Scientist: The target is an HTH cro/C1-type domain-containing protein from Bartonella: MQTKNPHFIDILIGKKIRYRRISMGFSQKELGNFLGVSFQQIQKYEKGFNRVSAKCLLEIAQKLEVPISFFYEDLLTADVSTKDNPSHYDQDAYSEKEHALLKNFRELKPKKQKAIFWLISD

The starting antibody Fv, numbered sequentially along each chain, is: VH: EVQLVQSGAEVKKPGSSVKVSCKASGYTFSDHIISWVRQAPGQGLEWMGEIFIFDDFTYYAQKFQGRVTITADESTSTAYMELSSLRSEDTAVYYCARRGSDSDDWVTYWGQGTLVTVSS VL: NFMLTQPHSVSESPGKTVTISCTRSSGNIGQFHVQWYQQRPGSAPTTVIYRNDERPSGVPDRFSGSIDSSSNSASLTISGLKTEDEADYYCQSLGSYKPTVVFGGGTKLTVL

The predicted pose of the binder on its target:
């Protein structure tokens, strides 16, 4: 089954695949048939449990009619917005998503806070 | 069955904002896309943007970038569209539409529409 | 990005067949599912065709959709025309580069 926690980048790519597939009206089975893989493999890609090879991601981009940069769009946007700014030490440089994460974390009960710390320390 | 029920008609002054709601029922709210589409009197359909609820991905038509904000509240199964800096040419019927599916239900369903009138 | 071009209006007699075209200016029409919407005056749009050629439950089988790759177009065909078919019809598809939804300009169908 699963052997490791998904990496953030693999999770992001998977979410973008899922959104675009749904938007274009393809089932996971239809996308899998195009790629020569099972729909279970598509599920694992979409959840970030299996890393998508560069070749496979290019094939997905071609089928879903997006440039490969689409799958990195939020990360690339964050990189562009930070650009080589000398103020990268700025304590107020948290992204909107990071700020929301901190707010939601603070509202959790202590048991759940501890569980999250355990998940991210590895 | 799938239903999208929108908030009532609004009369607004130029320069103000409007926020239209769209309450969904009869399906799993988070598994779908909600698009916002407007129609000026006597004109065609114009896409404004959309949100994929599950991952909170939002995309906006270039024309509305910077003036439109699309959000959703999963706890109430309600999507929102807010349009700011209103002008008279923003007078239109605003529709929400559910499209896309992770469950093979790809039929687009439309809300009843919300008339927004911008006048001085 | 791209446009979907429809005739402004079409007309035909009851019992006859009409075809409404939807031509895509760039990109391959066949790579993106086309939807067709019917809108009667004062009403919200409703889906008559989705995924190029599929009908929602309750839509009569006299409504059909097709794709023609050679002309880069989609078509809505309505056979056995009835006066109740008099409405505006819009095609809809997706953009290649960015997640964008594009509608055709709409076609007013008159049943004479």
């Amino acid at each position: 089954m699963q052997t490791k926690n998904p990496h953030f980048i693999d999770i992001l790519i998977g979410k973008k695949i899922r959104y675009r597939r749904i938007s274009m009206g393809f089932s996971q089975k239809e996308l899998g048939n195009f790629l020569g893989v099972s729909f279970q493999q598509i599920q694992k890609y979409e959840k970030g449990f299996n890393r998508v090879s560069a070749k496979c991601l290019l094939e997905i981009a071609q089928k879903l009619e997006v440039p490969i940069s689409f799958f990195y769009e939020d990360l690339l946007t964050a990189d562009v917005s930070t650009k080589d700014n000398p103020s990268h030490y700025d304590q107020d440089a948290y992204s909107e998503k990071e700020h929301a994460l901190l707010k939601n974390f603070r509202e959790l009960k202590p048991k759940k806070q501890k569980a999250i710390f355990w998940l991210i320390s590895d | 069955e799938v239903q999208l029920v929108q908030s009532g008609a609004e009369v607004k002054k130029p320069g103000s904002s409007v926020k239209v709601s769209c309450k969904a029922s009869g399906y799993t709210f988070s598994d779908h896309i909600i698009s916002w589409v407007r129609q000026a009197p006597g004109q065609g359909l114009e896409w404004m943007g959309e949100i994929f609820i599950f991952d909170d991905f939002t995309y906006y038509a270039q024309k509305f970038q910077g003036r439109v904000t699309i959000t959703a509240d999963e706890s109430t199964s309600t999507a929102y569209m807010e349009l700011s800096s209103l002008r008279s040419e923003d007078t239109a019927v605003y529709y929400c539409a559910r499209r896309g599916s992770d469950s093979d239900d790809w039929v687009t369903y439309w809300g009843q529409g919300t008339l927004v009138t911008v006048s001085s | 990005n791209f446009m979907l071009t429809q005739p402004h209006s079409v007309s035909e007699s009851p019992g006859k067949t009409v075809t409404i075209s939807c031509t895509r200016s760039s990109g391959n029409i066949g790579q993106f599912h086309v939807q067709w919407y019917q809108q009667r005056p004062g009403s919200a749009p409703t889906t008559v065709i989705y995924r190029n050629d599929e009908r929602p439950s309750g839509v009569p089988d006299r409504f059909s959709g097709s794709i023609d790759s050679s002309s880069n177009s989609a078509s809505l065909t309505i056979s056995g025309l009835k006066t109740e078919d008099e409405a505006d019809y819009y095609c809809q598809s997706l953009g290649s580069y960015k997640p964008t939804v594009v509608f055709g300009g709409g076609t007013k169908l008159t049943v004479l």

Colleague: The structures and binding changes all come from computational prediction, with nothing measured at the bench.

Scientist: Taking H: and L: for the heavy and light chains, and no prefix for the target, does H:p.Glu50Trp strengthen binding?

Colleague: No, predicted binding gets much weaker. H:Glu50 in CDR-H2 hydrogen-bonds to Tyr19, whereas the mutant cannot be placed reliably on the target. Tryptophan removes the acceptor for that bond and probably crowds the site.

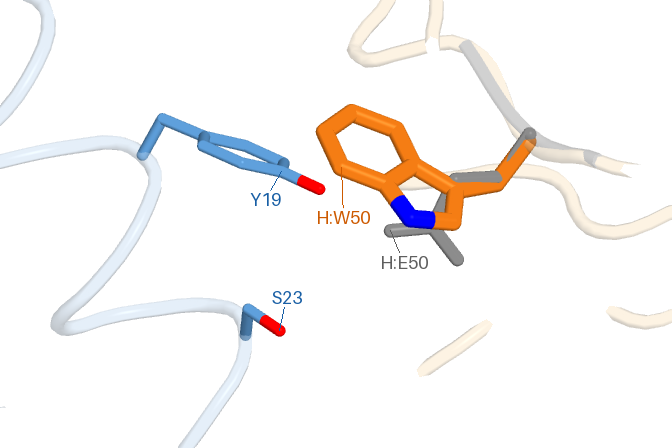
H:p.Glu50Trp laid onto the earlier pose near Tyr19 and Ser23, with the old side chain gray, the new one orange and target residues blue. In every panel, a dashed line is a polar contact in that particular model; the description keeps to bonds found in a majority of the models.

Scientist: Tell me whether H:p.Thr58Ile raises binding.

Colleague: It doesn't; predicted binding is flat. Neither side chain at this CDR-H2 position keeps steady contact with the target. Elsewhere, the salt bridge from H:Asp31 to Arg18 disappears at no apparent cost. The start remains the running best.

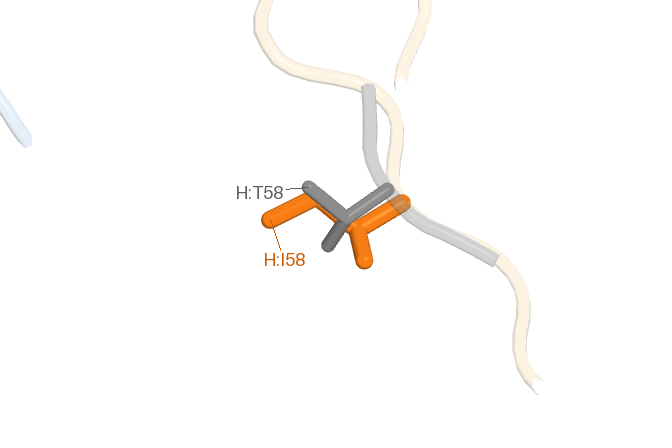
H:p.Thr58Ile, with no target residue near enough to draw.

Scientist: Is the H:p.Ser101Met mutant worth synthesizing if I want tighter binding?

Colleague: No, it is predicted to bind far worse. H:Ser101 in CDR-H3 only grazes Ile22, yet with methionine no dependable arrangement of the complex emerges. So slight a contact doesn't explain the drop, though the loop may lack room for a longer side chain.

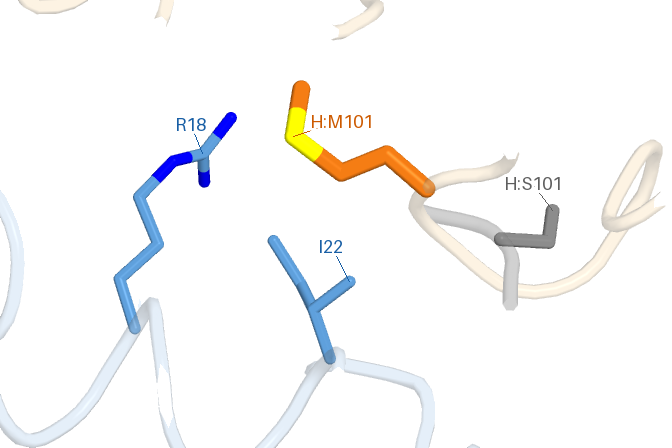
H:p.Ser101Met beside Arg18 and Ile22.

Scientist: Does H:p.Trp106Arg improve recognition of the target?

Colleague: No, modelled recognition worsens sharply. H:Trp106 in CDR-H3 lies across Gly25, Phe26 and Ser27 in a target loop. Arginine keeps contact with Gly25, hydrogen-bonds to its backbone and forms a salt bridge with Glu30, but it leaves Phe26 and Ser27, and the pose shifts. The new polar contacts apparently cannot replace an aromatic face against this loop.

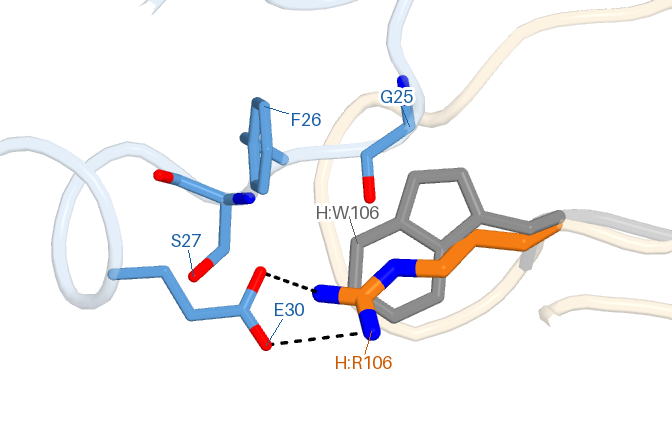
H:p.Trp106Arg with Gly25, Phe26, Ser27 and Glu30, the old binder laid onto the new pose.

Scientist: Good or bad for binding: L:p.Arg51Ala?

Colleague: Very bad, by the prediction. L:Arg51 in CDR-L2 hydrogen-bonds to the Gly25 backbone and pairs with the negative charge of Glu30. Alanine's methyl group can do neither, and the mutant's position on the target becomes uncertain, which suggests that this arginine is an anchor.

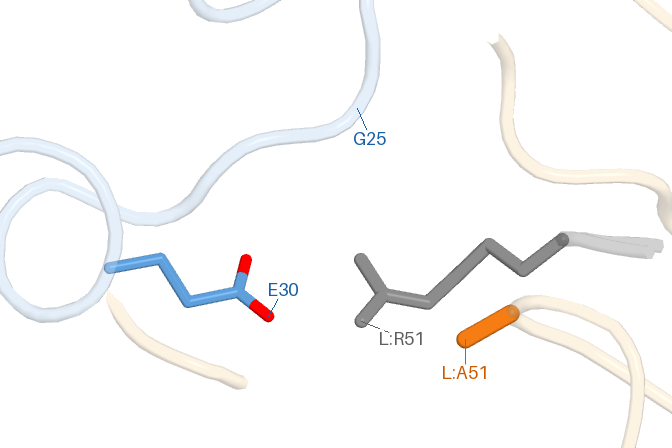
L:p.Arg51Ala near Gly25 and Glu30.

Scientist: Does the H:p.Arg99Tyr mutant bind less or more avidly than the running best?

Colleague: Far less avidly, as computed. H:Arg99 in CDR-H3 hydrogen-bonds to both the backbone and the side chain of Ser23. With tyrosine there is no trustworthy binding mode, perhaps because a rigid ring cannot put a donor where flexible arginine does. The start is still the running best.

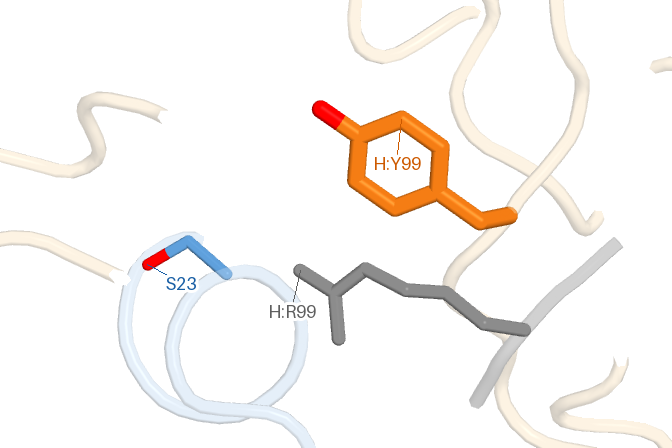
H:p.Arg99Tyr next to Ser23.

Scientist: Does L:p.Tyr97Gly strengthen binding to the target?

Colleague: Yes, it strengthens predicted binding, and this mutant becomes the running best. L:Tyr97 in CDR-L3 rests against Pro67. Glycine gives that up for a hydrogen bond between its own backbone and that of Glu65, while H:Trp106 gains contact with Ile22. Glycine's small size and conformational freedom may let the two main chains approach each other.

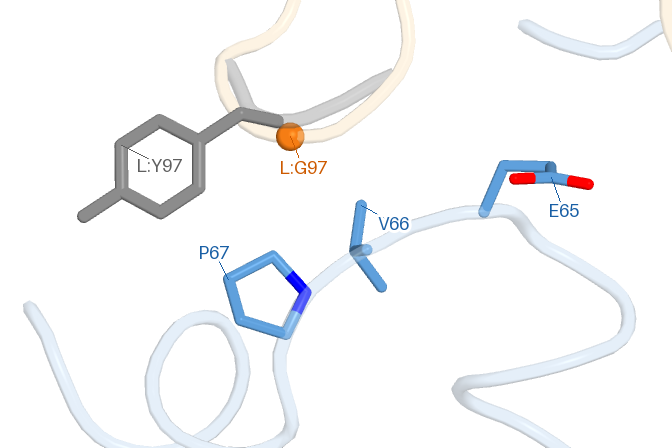
L:p.Tyr97Gly alongside Glu65, Val66 and Pro67.

Scientist: Say whether L:p.Leu94Pro raises binding.

Colleague: It does in the prediction, so the swap joins L:Gly97 in the running best. Both leucine and proline sit against Met24, and the differences lie elsewhere. L:Arg24 gains a salt bridge to Glu65, L:Ser96 a hydrogen bond to Glu65, and the L:Lys98 backbone a hydrogen bond to Arg20. In exchange, H:Asp31 loses its bridge to Arg18, H:Arg99 its bond to the Ser23 side chain, and L:His33 its bond to the Met24 backbone. Proline restricts the main chain and may hold CDR-L3 in a favorable shape.

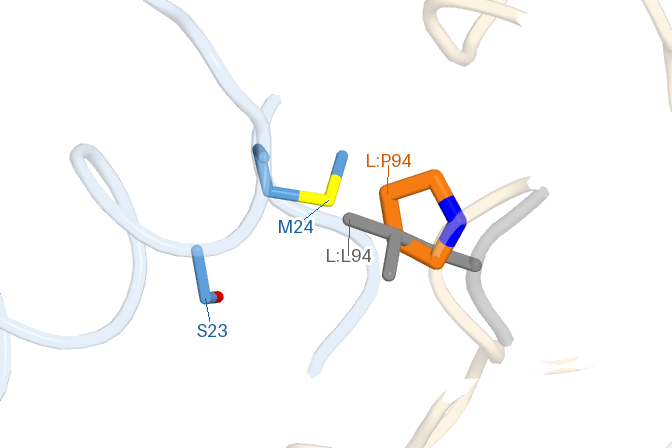
L:p.Leu94Pro with Ser23 and Met24, the old binder laid onto the new pose.

Scientist: For tighter binding, is L:p.Pro94Asn worth making?

Colleague: No, it is expected to bind worse, so proline stays. Asparagine trades the packing against Met24 for a hydrogen bond to the Ser23 backbone. H:Phe52 gains contact with Arg18, but H:Asp102 loses its bridge to Arg18 and its contact with Ile22, although it also escapes the like charge of Glu46. Proline's nonpolar ring, its rigidity or both seem to matter more than the added bond.

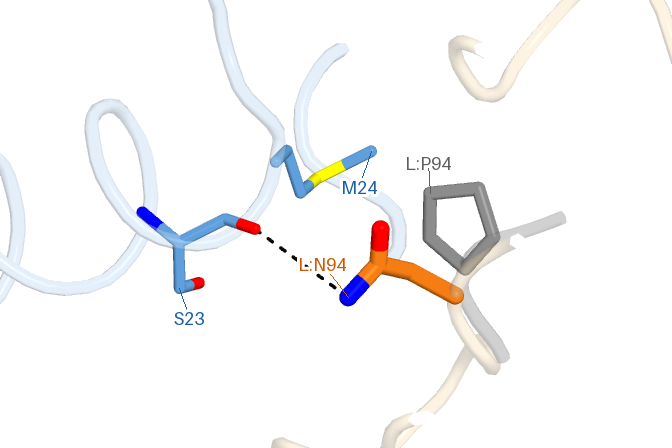
L:p.Pro94Asn beside Ser23 and Met24.

Scientist: Does H:p.Tyr59Lys confer better recognition?

Colleague: No, predicted recognition worsens. In the running best, H:Tyr59 of CDR-H2 hydrogen-bonds to Lys16 and Glu73 and nestles against Tyr19 and Phe70. Lysine keeps the Tyr19 contact and bridges to Glu73, but loses Phe70 and brings a positive charge close to Lys16, which probably repels it. H:Asp55 also loses its bridge to Lys15, and L:Ser96 and L:Gly97 their bonds to Glu65. Contact from H:Phe52 to Arg18 and a restored bond from H:Arg99 to Ser23 apparently don't compensate.

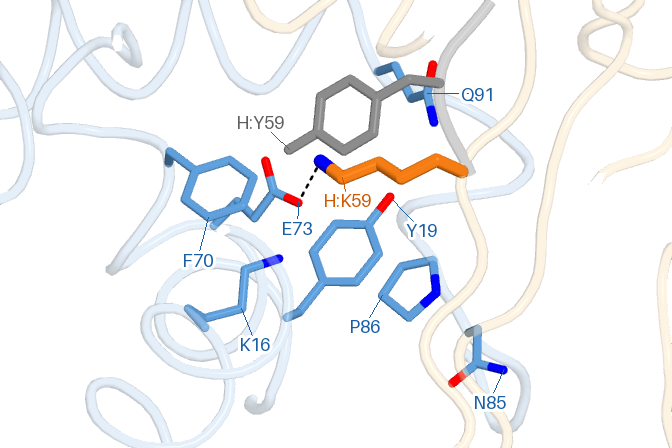
H:p.Tyr59Lys among target residues including Lys16, Tyr19, Phe70 and Glu73.

Scientist: On the present running best, is H:p.Thr58Ile good or bad for binding?

Colleague: Neither, according to the prediction, and threonine stays. Once more, neither residue engages the target consistently. The backbone bond from L:Lys98 to Arg20 is lost without noticeable effect.

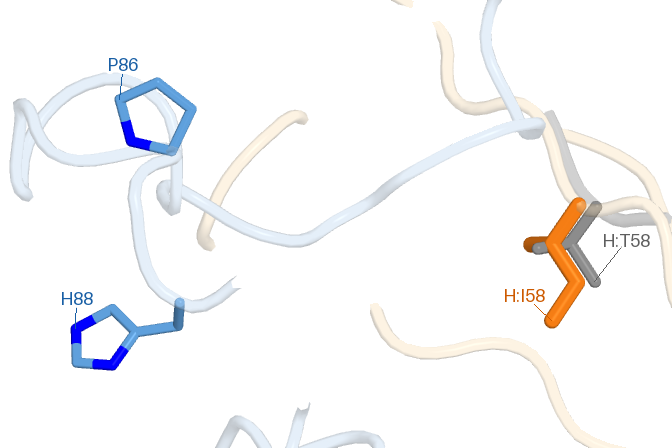
H:p.Thr58Ile with Pro86 and His88.

Scientist: Would the H:p.Phe54Val mutant bind less or more avidly than the running best?

Colleague: More avidly, as modelled, and it becomes the running best, keeping both light-chain swaps. Phenylalanine and valine alike only brush Arg18 from this CDR-H2 position, and the backbone bond from L:Lys98 to Arg20 disappears. The contacts don't explain the gain.

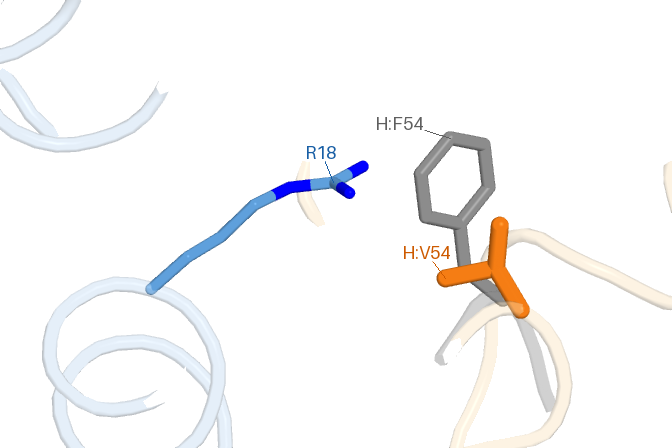
H:p.Phe54Val next to Arg18.

Scientist: Does H:p.Trp106Phe make binding stronger?

Colleague: No, predicted binding stays about the same, so tryptophan is kept. Phenylalanine still covers Gly25 and Phe26 but no longer reaches Ile22 or Ser27, while L:His33 regains its bond to the Met24 backbone. Set beside the arginine result, this suggests that an aromatic ring matters here more than its exact size.

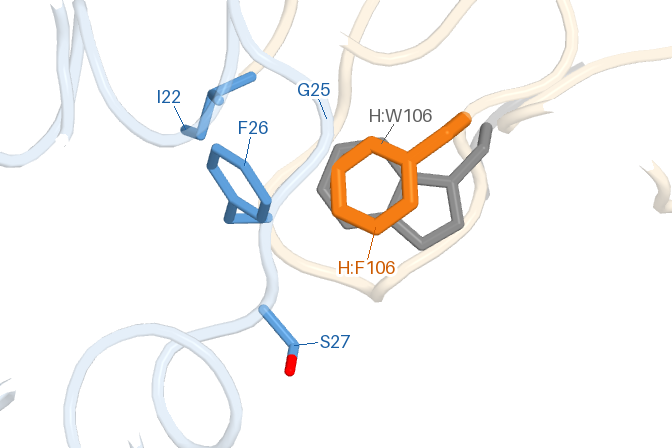
H:p.Trp106Phe with Ile22, Gly25, Phe26 and Ser27.

Scientist: Tell me whether L:p.Gln31Asn raises binding.

Colleague: It doesn't; computed binding is flat, and the swap is left out. L:Gln31 in CDR-L1 has only glancing contact with Phe26, Lys63 and Glu65. Asparagine hydrogen-bonds to Glu65, and the bond from L:His33 to the Met24 backbone returns here too. Such bonds may gain little when they replace bonds to water.

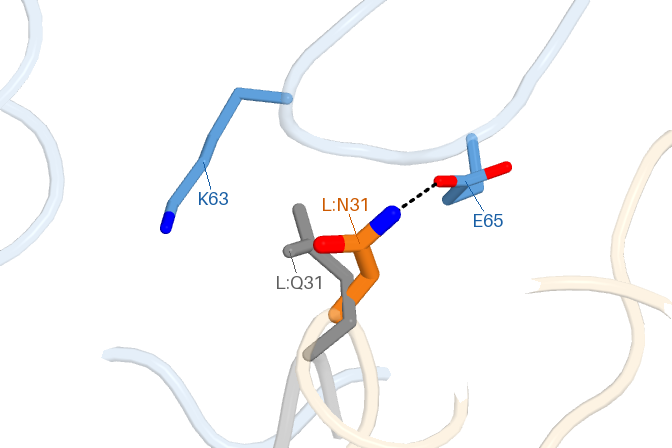
L:p.Gln31Asn near Lys63 and Glu65.

Scientist: Is L:p.Phe32Tyr worth synthesizing for a tighter binder?

Colleague: Probably not; predicted binding looks unchanged, and phenylalanine stays. Either ring at this CDR-L1 position leans on Met24 and Glu65. Tyrosine adds a hydrogen bond to Glu65, but the shared ring contact seems to be what counts.

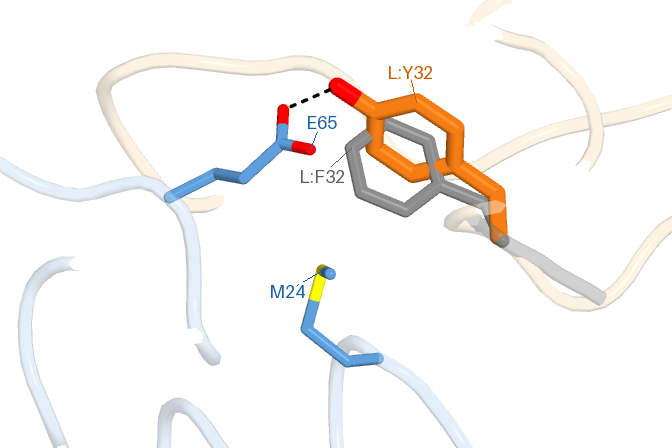
L:p.Phe32Tyr beside Met24 and Glu65.

Scientist: Which design comes out best overall?

Colleague: The one combining L:p.Tyr97Gly, L:p.Leu94Pro and H:p.Phe54Val. It is predicted to bind far better than the start, with a confidently modelled interface, and its sequence is: VH: EVQLVQSGAEVKKPGSSVKVSCKASGYTFSDHIISWVRQAPGQGLEWMGEIFIVDDFTYYAQKFQGRVTITADESTSTAYMELSSLRSEDTAVYYCARRGSDSDDWVTYWGQGTLVTVSS VL: NFMLTQPHSVSESPGKTVTISCTRSSGNIGQFHVQWYQQRPGSAPTTVIYRNDERPSGVPDRFSGSIDSSSNSASLTISGLKTEDEADYYCQSPGSGKPTVVFGGGTKLTVL

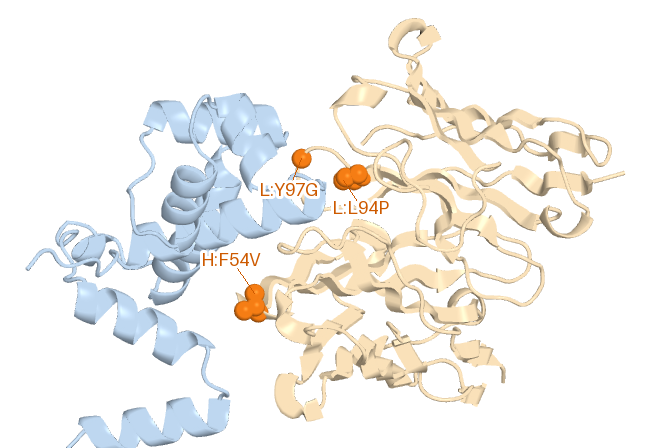
The whole final complex, with the target pale blue, the binder pale orange and the side chains that differ from the start as orange spheres.

Scientist: What does this target want from a binder?

Colleague: The predictions favor specific polar partners along the target's helix and the stretch after it: acidic H:Glu50 for Tyr19, the long donor H:Arg99 for Ser23, and basic L:Arg51 for Gly25 and Glu30. They also favor aromatic rings, with H:Tyr59 against Tyr19 and Phe70, and tryptophan or phenylalanine at H:106 over Gly25 and Phe26. In CDR-L3 they prefer proline at L:94 against Met24 and glycine at L:97, whose backbone meets that of Glu65. Valine beats phenylalanine at H:54, for unclear reasons.

The modelled interface also has H:Ile33, H:Phe52, H:Phe57 and L:Pro99 surrounding Tyr19, with salt bridges from H:Asp55 to Lys15 and from H:Asp102 to Arg18 and Arg21, though no swap tests those positions.

The predictions argue against tryptophan at H:50, methionine at H:101, replacing either anchoring arginine, and exchanging the rings at H:59 or H:106 for a positive charge. They also give little reason to chase hydrogen bonds for their own sake: extra bonds from CDR-L1 to Glu65 leave predicted binding level, and asparagine at L:94 gains a bond yet fares worse than proline.